Editing a nanobody against an ArsR-type helix-turn-helix protein

The starting design is a 118-residue nanobody with no reliably predicted way of sitting on its target, an HTH arsR-type domain-containing protein. Every structure and every effect on binding described here comes from computation, not from experiment.

Target sequence: MKTPTMPMASELNLTTVCNALGDPVRMKIAHCLASSGEKNCSAFEVDHISKSTLSHHIKILREAGLIRPRIEGKQHFYSLRKEDLNSRFPGLVELILNTTEEYVH

Starting nanobody: QVQLQESGGGLVQAGGSLRLSCAASAAISSFVFTGWYRQAPGKERAAAAAALGGSTTAAADSVKGRFTISRDNAKNTVYLQMNSLKPEDTAVYYCAAVRRRPGGEAYWGQGTQVTVSS

Co-folded model of the target and the binder:
Amino acid sequence: MKTPTMPMASELNLTTVCNALGDPVRMKIAHCLASSGEKNCSAFEVDHISKSTLSHHIKILREAGLIRPRIEGKQHFYSLRKEDLNSRFPGLVELILNTTEEYVH
Amino acid sequence: QVQLQESGGGLVQAGGSLRLSCAASAAISSFVFTGWYRQAPGKERAAAAAALGGSTTAAADSVKGRFTISRDNAKNTVYLQMNSLKPEDTAVYYCAAVRRRPGGEAYWGQGTQVTVSS
């Protein structure tokens, strides 16, 4: 079975979510999903990251409850759990979308 | 065990400015998140502006361009510069911080009242 796990909305906590966002790669992924909607893993533009390293970052974001998977054939799509995050942490998704600092590549 | 202390709130006329300070009892580098939440009367506490991860900052749409978050690492202090204040900015403002580790708790200050008169 390849269905990724993610927490129920009631299990989300701010500390886990913030720590998941505490990495430049994961913050870049979250911002991309917040601004562009659902994306395939291959669409993330992250430099010098192996497929296994990217998968690790995706796992962290999914298990923290920031993203949800959708599997279509062999492709994995991800989207931000906007409704759950807005309900539990009002303003957080808006902050992710409005990131104003440049990331160092 | 981490204490956050806000200061700088008060009464100000619409169009005015205030600078909120949040002094932390631990180094700012020990936090993955430092930010300001606000709770207006009858509303839920919601994020206004934050520093996320390393050097990333952001602000809510309602305050974007008017509120700027900054920090002074030597003083372990986070600031919120609030310009062009509007009556709808009236709220209790809370400093919040999250430690750089999974499973910990968020730390909150006691809150400071900001009142913007028309």

Residues are numbered sequentially along each chain, not by an antibody scheme. Each step edits the binding loops (CDR1 to CDR3) of the parent sequence, meaning the best nanobody so far.

Step 1 puts valine in place of Ala50 and glutamate in place of Gly53, both in CDR2. Predicted binding moves downward. The loop gains bulk and a negative charge, but no dependable pose shows which matters.

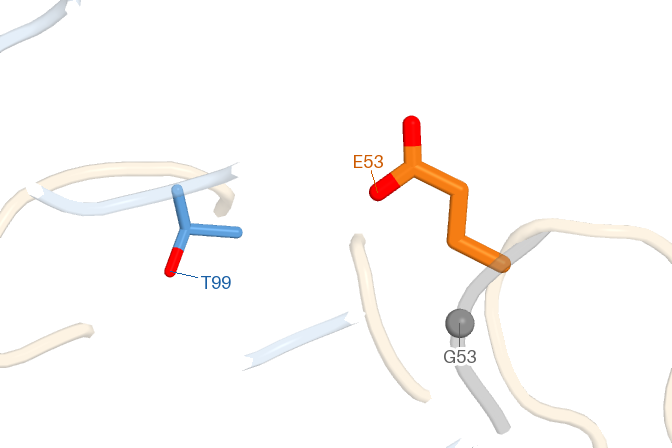
Glutamate in place of Gly53 near target Thr99, with the parent overlaid on the new pose, the old side chain gray, the new one orange and target residues blue. Here and below, any dashes link polar atoms that lie close in one sampled model; the text follows the consensus of the predictions, so the two can differ.

Step 2 tries glutamine in place of Arg100 and leucine in place of Arg101. The computed consequence is weakened binding. CDR3 gives up two positive charges, and the nanobody's placement stays uncertain.

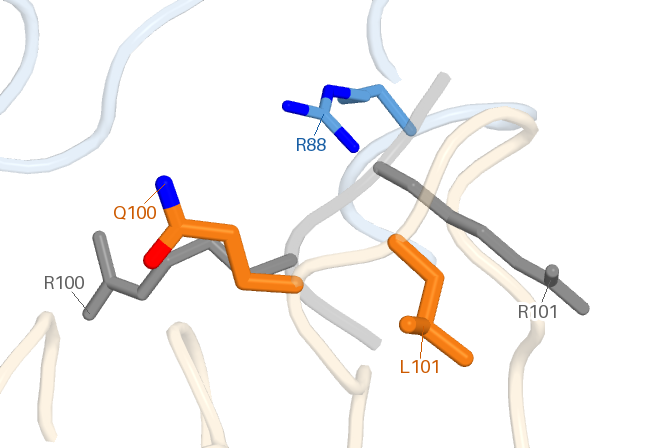
Gln100 and Leu101 over the superimposed parent's arginines, with target Arg88.

Step 3 has serine in place of Arg101 and lysine in place of Gly104. For modelled binding, the pair is detrimental. Moving a positive charge along CDR3 produces no clear docking site.

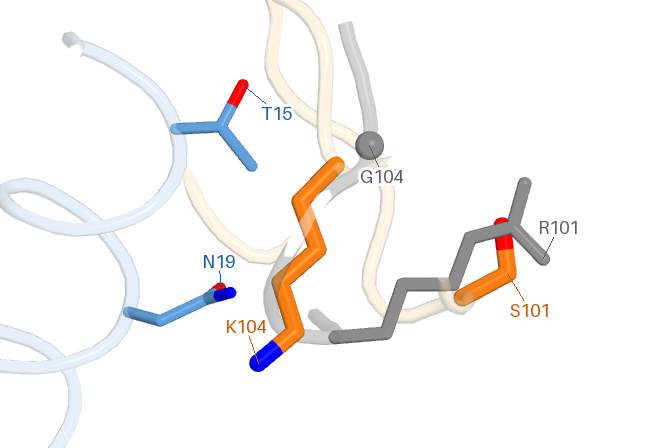
The edits to Ser101 and Lys104, with target Thr15 and Asn19.

Step 4 puts lysine in place of Arg101 and proline in place of Gly103. These edits reduce predicted affinity. They keep the charge of CDR3 and probably stiffen it, but there are no trustworthy contacts to explain the loss.

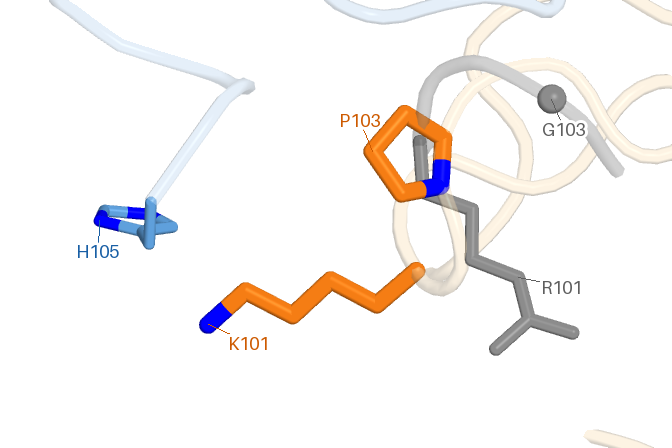
The edits to Lys101 and Pro103, parent overlaid, with target His105.

Step 5 brings tyrosine in place of Val32 in CDR1 and tryptophan in place of Ala58 in CDR2. Per the model, binding declines. Large aromatic rings often anchor interfaces, yet these leave the pose unresolved.

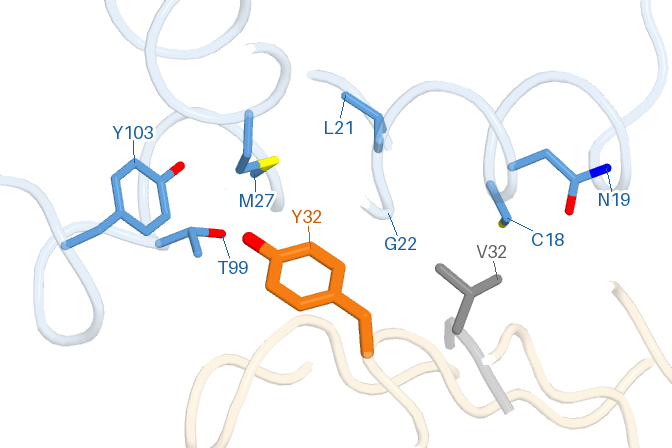
Tyrosine in place of Val32, with target residues including Cys18, Asn19 and Leu21.

Step 6 uses histidine in place of both Val32 and Arg100. The expected result is weaker binding, again without a placement firm enough to interpret.

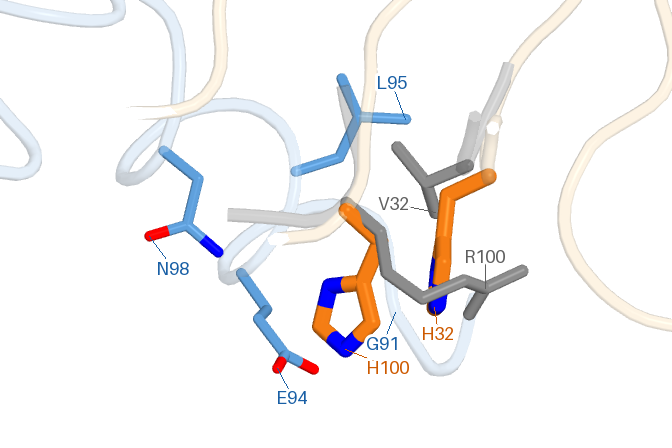
The edits to His32 and His100, parent overlaid, with target Gly91, Glu94, Leu95 and Asn98.

Step 7 puts leucine in place of both Phe33 in CDR1 and Ala58. As far as predicted binding goes, this is detrimental. No settled pose offers a reason, and the starting design is still the parent sequence.

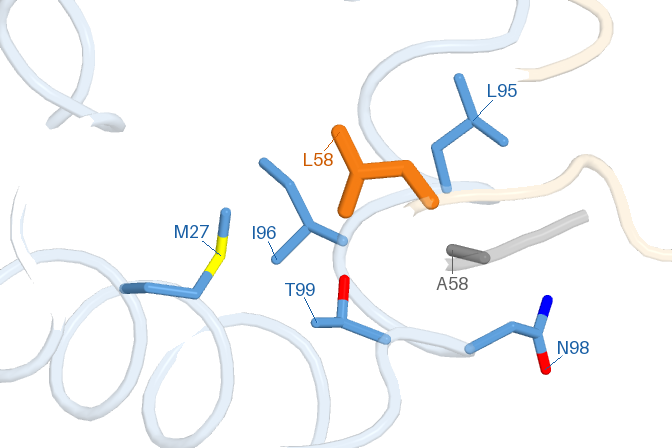
Leucine in place of Ala58, with target residues including Met27, Leu95 and Thr99.

Step 8 tries phenylalanine in place of Leu52 and isoleucine in place of Thr56, both in CDR2. The edits greatly enhance predicted affinity, and this becomes the parent sequence. The nanobody now has a defined pose, in which Phe52 rests against target Leu21, Met27 and Leu92, and Ile56 against target Pro24, Met27 and Thr99. Covering this largely hydrophobic patch with nonpolar side chains plausibly holds the loop in place, although the step cannot divide the credit between the edits.

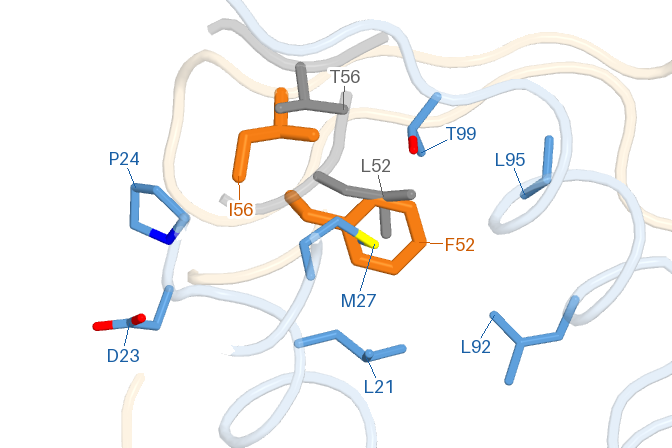
The edits to Phe52 and Ile56, with target residues including Leu21, Pro24, Met27 and Leu92.

Step 9 has proline in place of Phe52 and leucine in place of Gly103. Modelled binding falls sharply, and the pose becomes uncertain again. Binder Gly103 only grazes target Thr15 in the parent, so losing the well-packed ring at 52 is the likelier cause. Proline could also distort CDR2, and leucine may restrict CDR3.

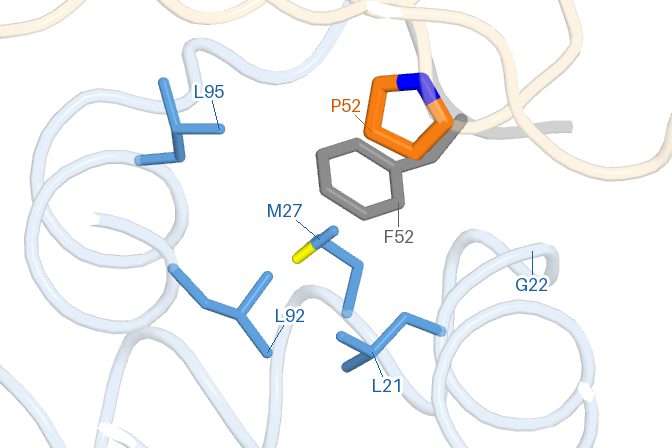
Proline in place of Phe52, laid onto the parent's pose, with target residues including Leu21, Met27 and Leu92.

Step 10 puts phenylalanine in place of Ala58 and tyrosine in place of Glu105 in CDR3. The predicted consequence is much weaker binding, with no reliable pose. In the parent, the small Ala58 fits against target Leu95, Asn98 and Thr99, while Glu105 hardly reaches target Thr15. A ring at 58 may simply need more room than there is.

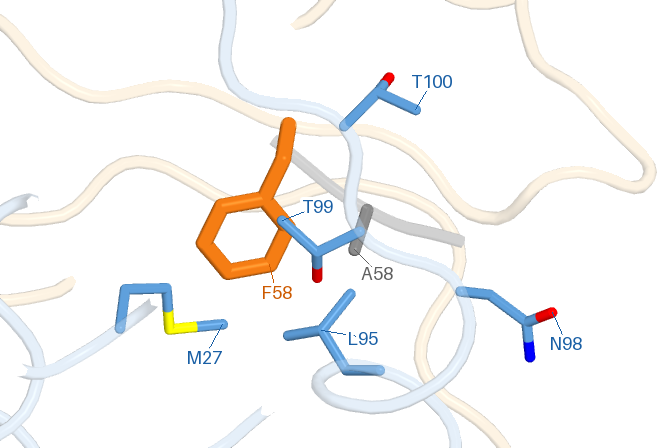
Phenylalanine in place of Ala58, with target residues including Leu95, Asn98 and Thr99.

Step 11 uses valine in place of both Ile56 and Ala59. For computed binding this is about neutral, and the parent sequence stays. The shorter Val56 leaves target Pro24 and Met27, keeps Thr99 and meets Tyr103, perhaps an even trade. Binder residue 59 hydrogen-bonds to target Asn98 through its backbone, which works with either side chain.

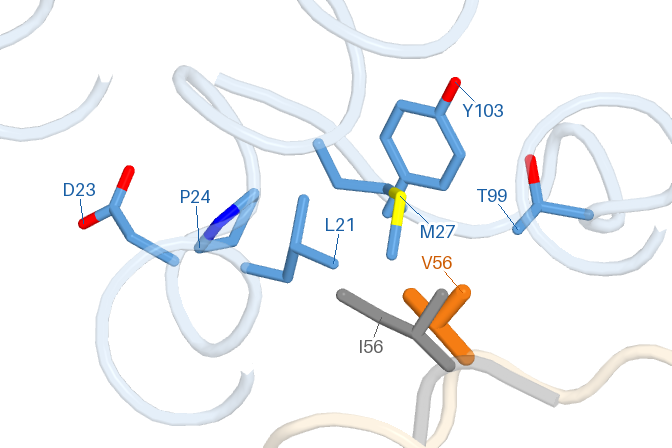
Valine in place of Ile56, with target residues including Pro24, Met27, Thr99 and Tyr103.

Step 12 brings histidine in place of Ile56 and serine in place of Ala58. The pair enhances predicted affinity and is carried forward. His56 keeps the contacts with target Pro24, Met27 and Thr99 and adds Glu101. Ser58 still fits against target Leu95 and Thr99, and now hydrogen-bonds to the Leu95 backbone, suggesting that a small polar group suits this tight spot. Elsewhere, binder Phe52 also reaches target Leu95 and Thr99, while framework Ala46 and Ala47 lose their hold on target Pro90. Neither edit is tested alone.

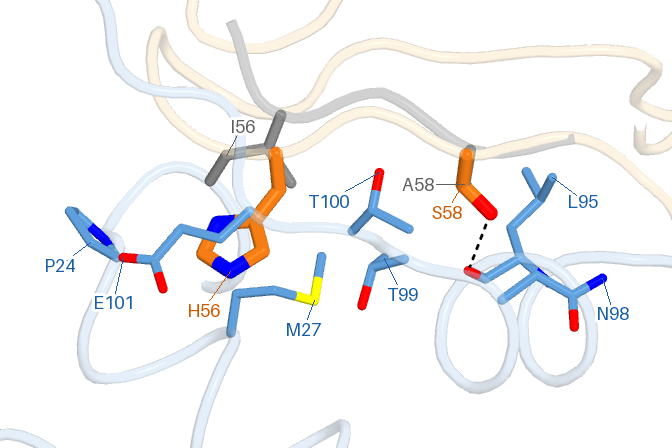
The edits to His56 and Ser58, with target residues including Pro24, Leu95, Thr99 and Glu101.

Step 13 puts alanine in place of Phe52 and glycine in place of Ser58. Per the model, binding drops steeply, and the nanobody docks differently. Ala52 touches only target Phe89, away from the leucine and methionine patch. Gly58 loses the hydrogen bond and merely brushes target Leu14, Thr15 and Cys18. Trimming both side chains seems to remove what keeps CDR2 seated.

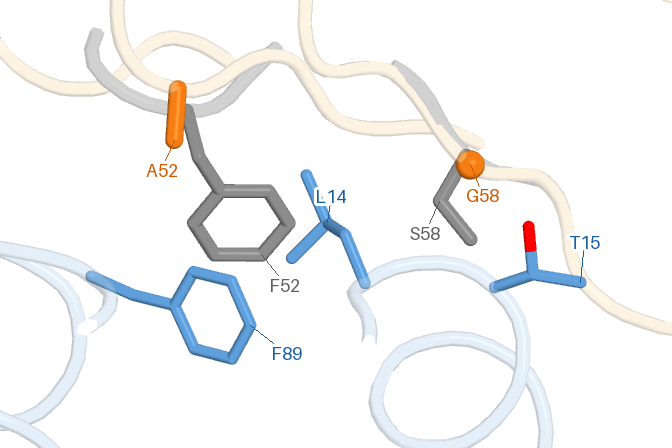
The edits to Ala52 and Gly58, parent overlaid on the new pose, with target Leu14, Thr15 and Phe89.

Step 14 tries tyrosine in place of Phe33 and valine in place of Thr57. Predicted binding is roughly preserved, and neither edit is kept. Either ring at 33 lies against target Cys18. Val57 swaps threonine's hydrogen bond to target Glu102 for simple packing, but retains the backbone pairing with target Thr100, which may be the more important link.

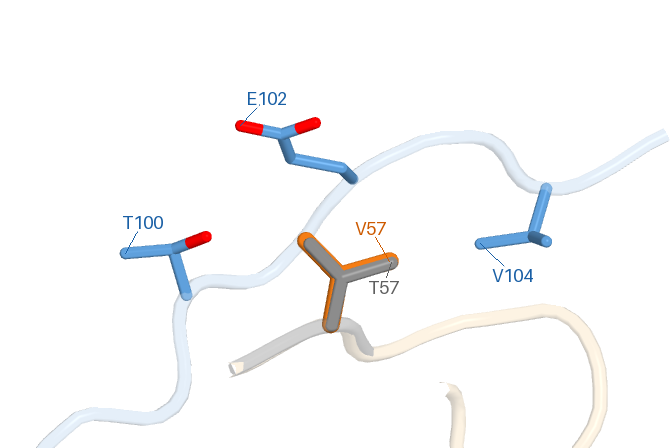
Valine in place of Thr57, with target Thr100, Glu102 and Val104.

Step 15 has glycine in place of Ser55 in CDR2 and tyrosine in place of Ser58. This is highly detrimental to modelled binding and leaves no credible pose. In the parent, Ser55 touches target Pro24 and pairs its backbone with target Glu102, an arrangement that flexible glycine might loosen. Tyrosine probably crowds the space beside target Leu95 and Thr99, echoing step 10.

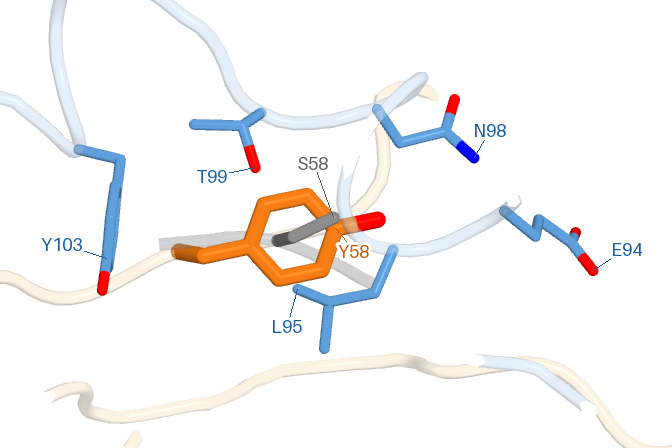
Tyrosine in place of Ser58, with target residues including Leu95, Asn98 and Thr99.

Step 16 puts isoleucine in place of His56 and methionine in place of Ala106 in CDR3. The edits raise predicted affinity, giving a new parent sequence with a shifted pose. Ile56 keeps target Pro24 and Met27 and exchanges Thr99 and Glu101 for Gly22 and Asp23. Where Ala106 scarcely meets target Thr15, the longer Met106 lies against target Phe89 and Pro90.

Binder Phe33 also gains target Phe89 and Leu95, and framework Tyr37 hydrogen-bonds to the backbone of target Pro90. Some contacts go, including binder Val32 with target Asn19. Fuller cover of the target's hydrophobic loop may explain the gain, though the edits are not separated.

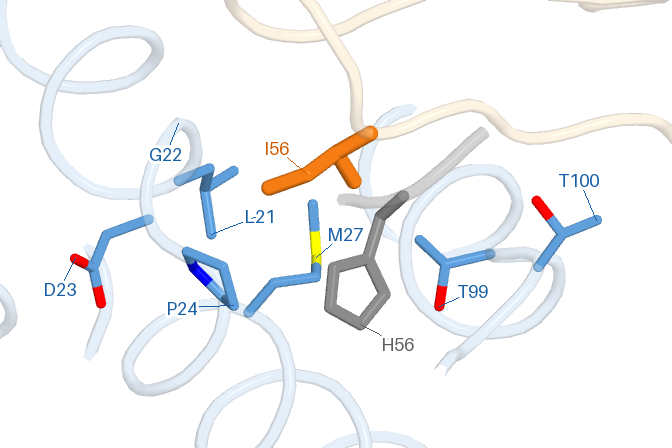
Isoleucine in place of His56, with target residues including Gly22, Asp23, Pro24 and Met27.

Step 17 tries threonine in place of Ile56 and proline in place of Glu105. Computed binding moves neither clearly up nor down, so the parent sequence stays. Thr56 contacts only target Thr99, and binder residue 105 goes from skimming target Leu14 to skimming Thr15. As the pose shifts, binder Phe33 loses target Phe89 and Leu95, but new backbone hydrogen bonds from binder Ala59 and Asp61 to target Asn98 and Glu94 may compensate.

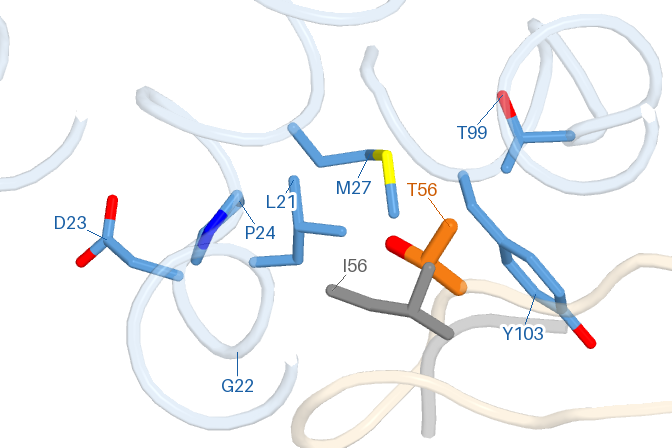
Threonine in place of Ile56, with target residues including Pro24, Met27 and Thr99.

The best design overall comes from step 16. It carries Phe52, Ile56, Ser58 and Met106, has a confidently modelled interface, and is predicted to bind far better than the start.

Final nanobody: QVQLQESGGGLVQAGGSLRLSCAASAAISSFVFTGWYRQAPGKERAAAAAAFGGSITSAADSVKGRFTISRDNAKNTVYLQMNSLKPEDTAVYYCAAVRRRPGGEMYWGQGTQVTVSS

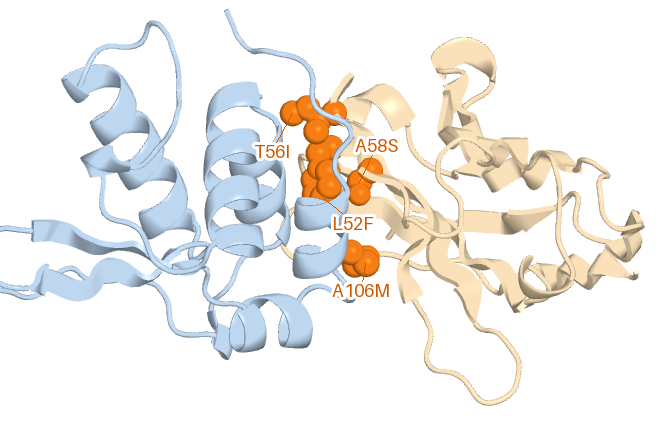
The final complex, with the target pale blue, the nanobody pale orange and side chains that differ from the start as orange spheres.

For this target, the predictions favor an interface built around CDR2. Binder position 52 suits a large hydrophobic ring facing target Leu21, Met27, Leu92 and Leu95. Position 58 suits a small side chain, with serine able to hydrogen-bond to the target's Leu95 and Asn98 backbone. Position 56 is more forgiving, since isoleucine, valine, histidine and threonine all appear in competitive designs. Positions 57 and 59 bond through their backbones to target Thr100 and Asn98, and both tolerate valine.

Beyond CDR2, the favored design sets aromatic Phe33, nonpolar Met106 and framework Tyr37 and Trp108 around target Phe89 and Pro90, while binder Val98 covers target Leu14, Thr15 and Cys18. Because the edits come in pairs, rules for single positions remain inferences. With that caution, the predictions argue against proline or alanine at binder position 52, and against bulky side chains or glycine at 58.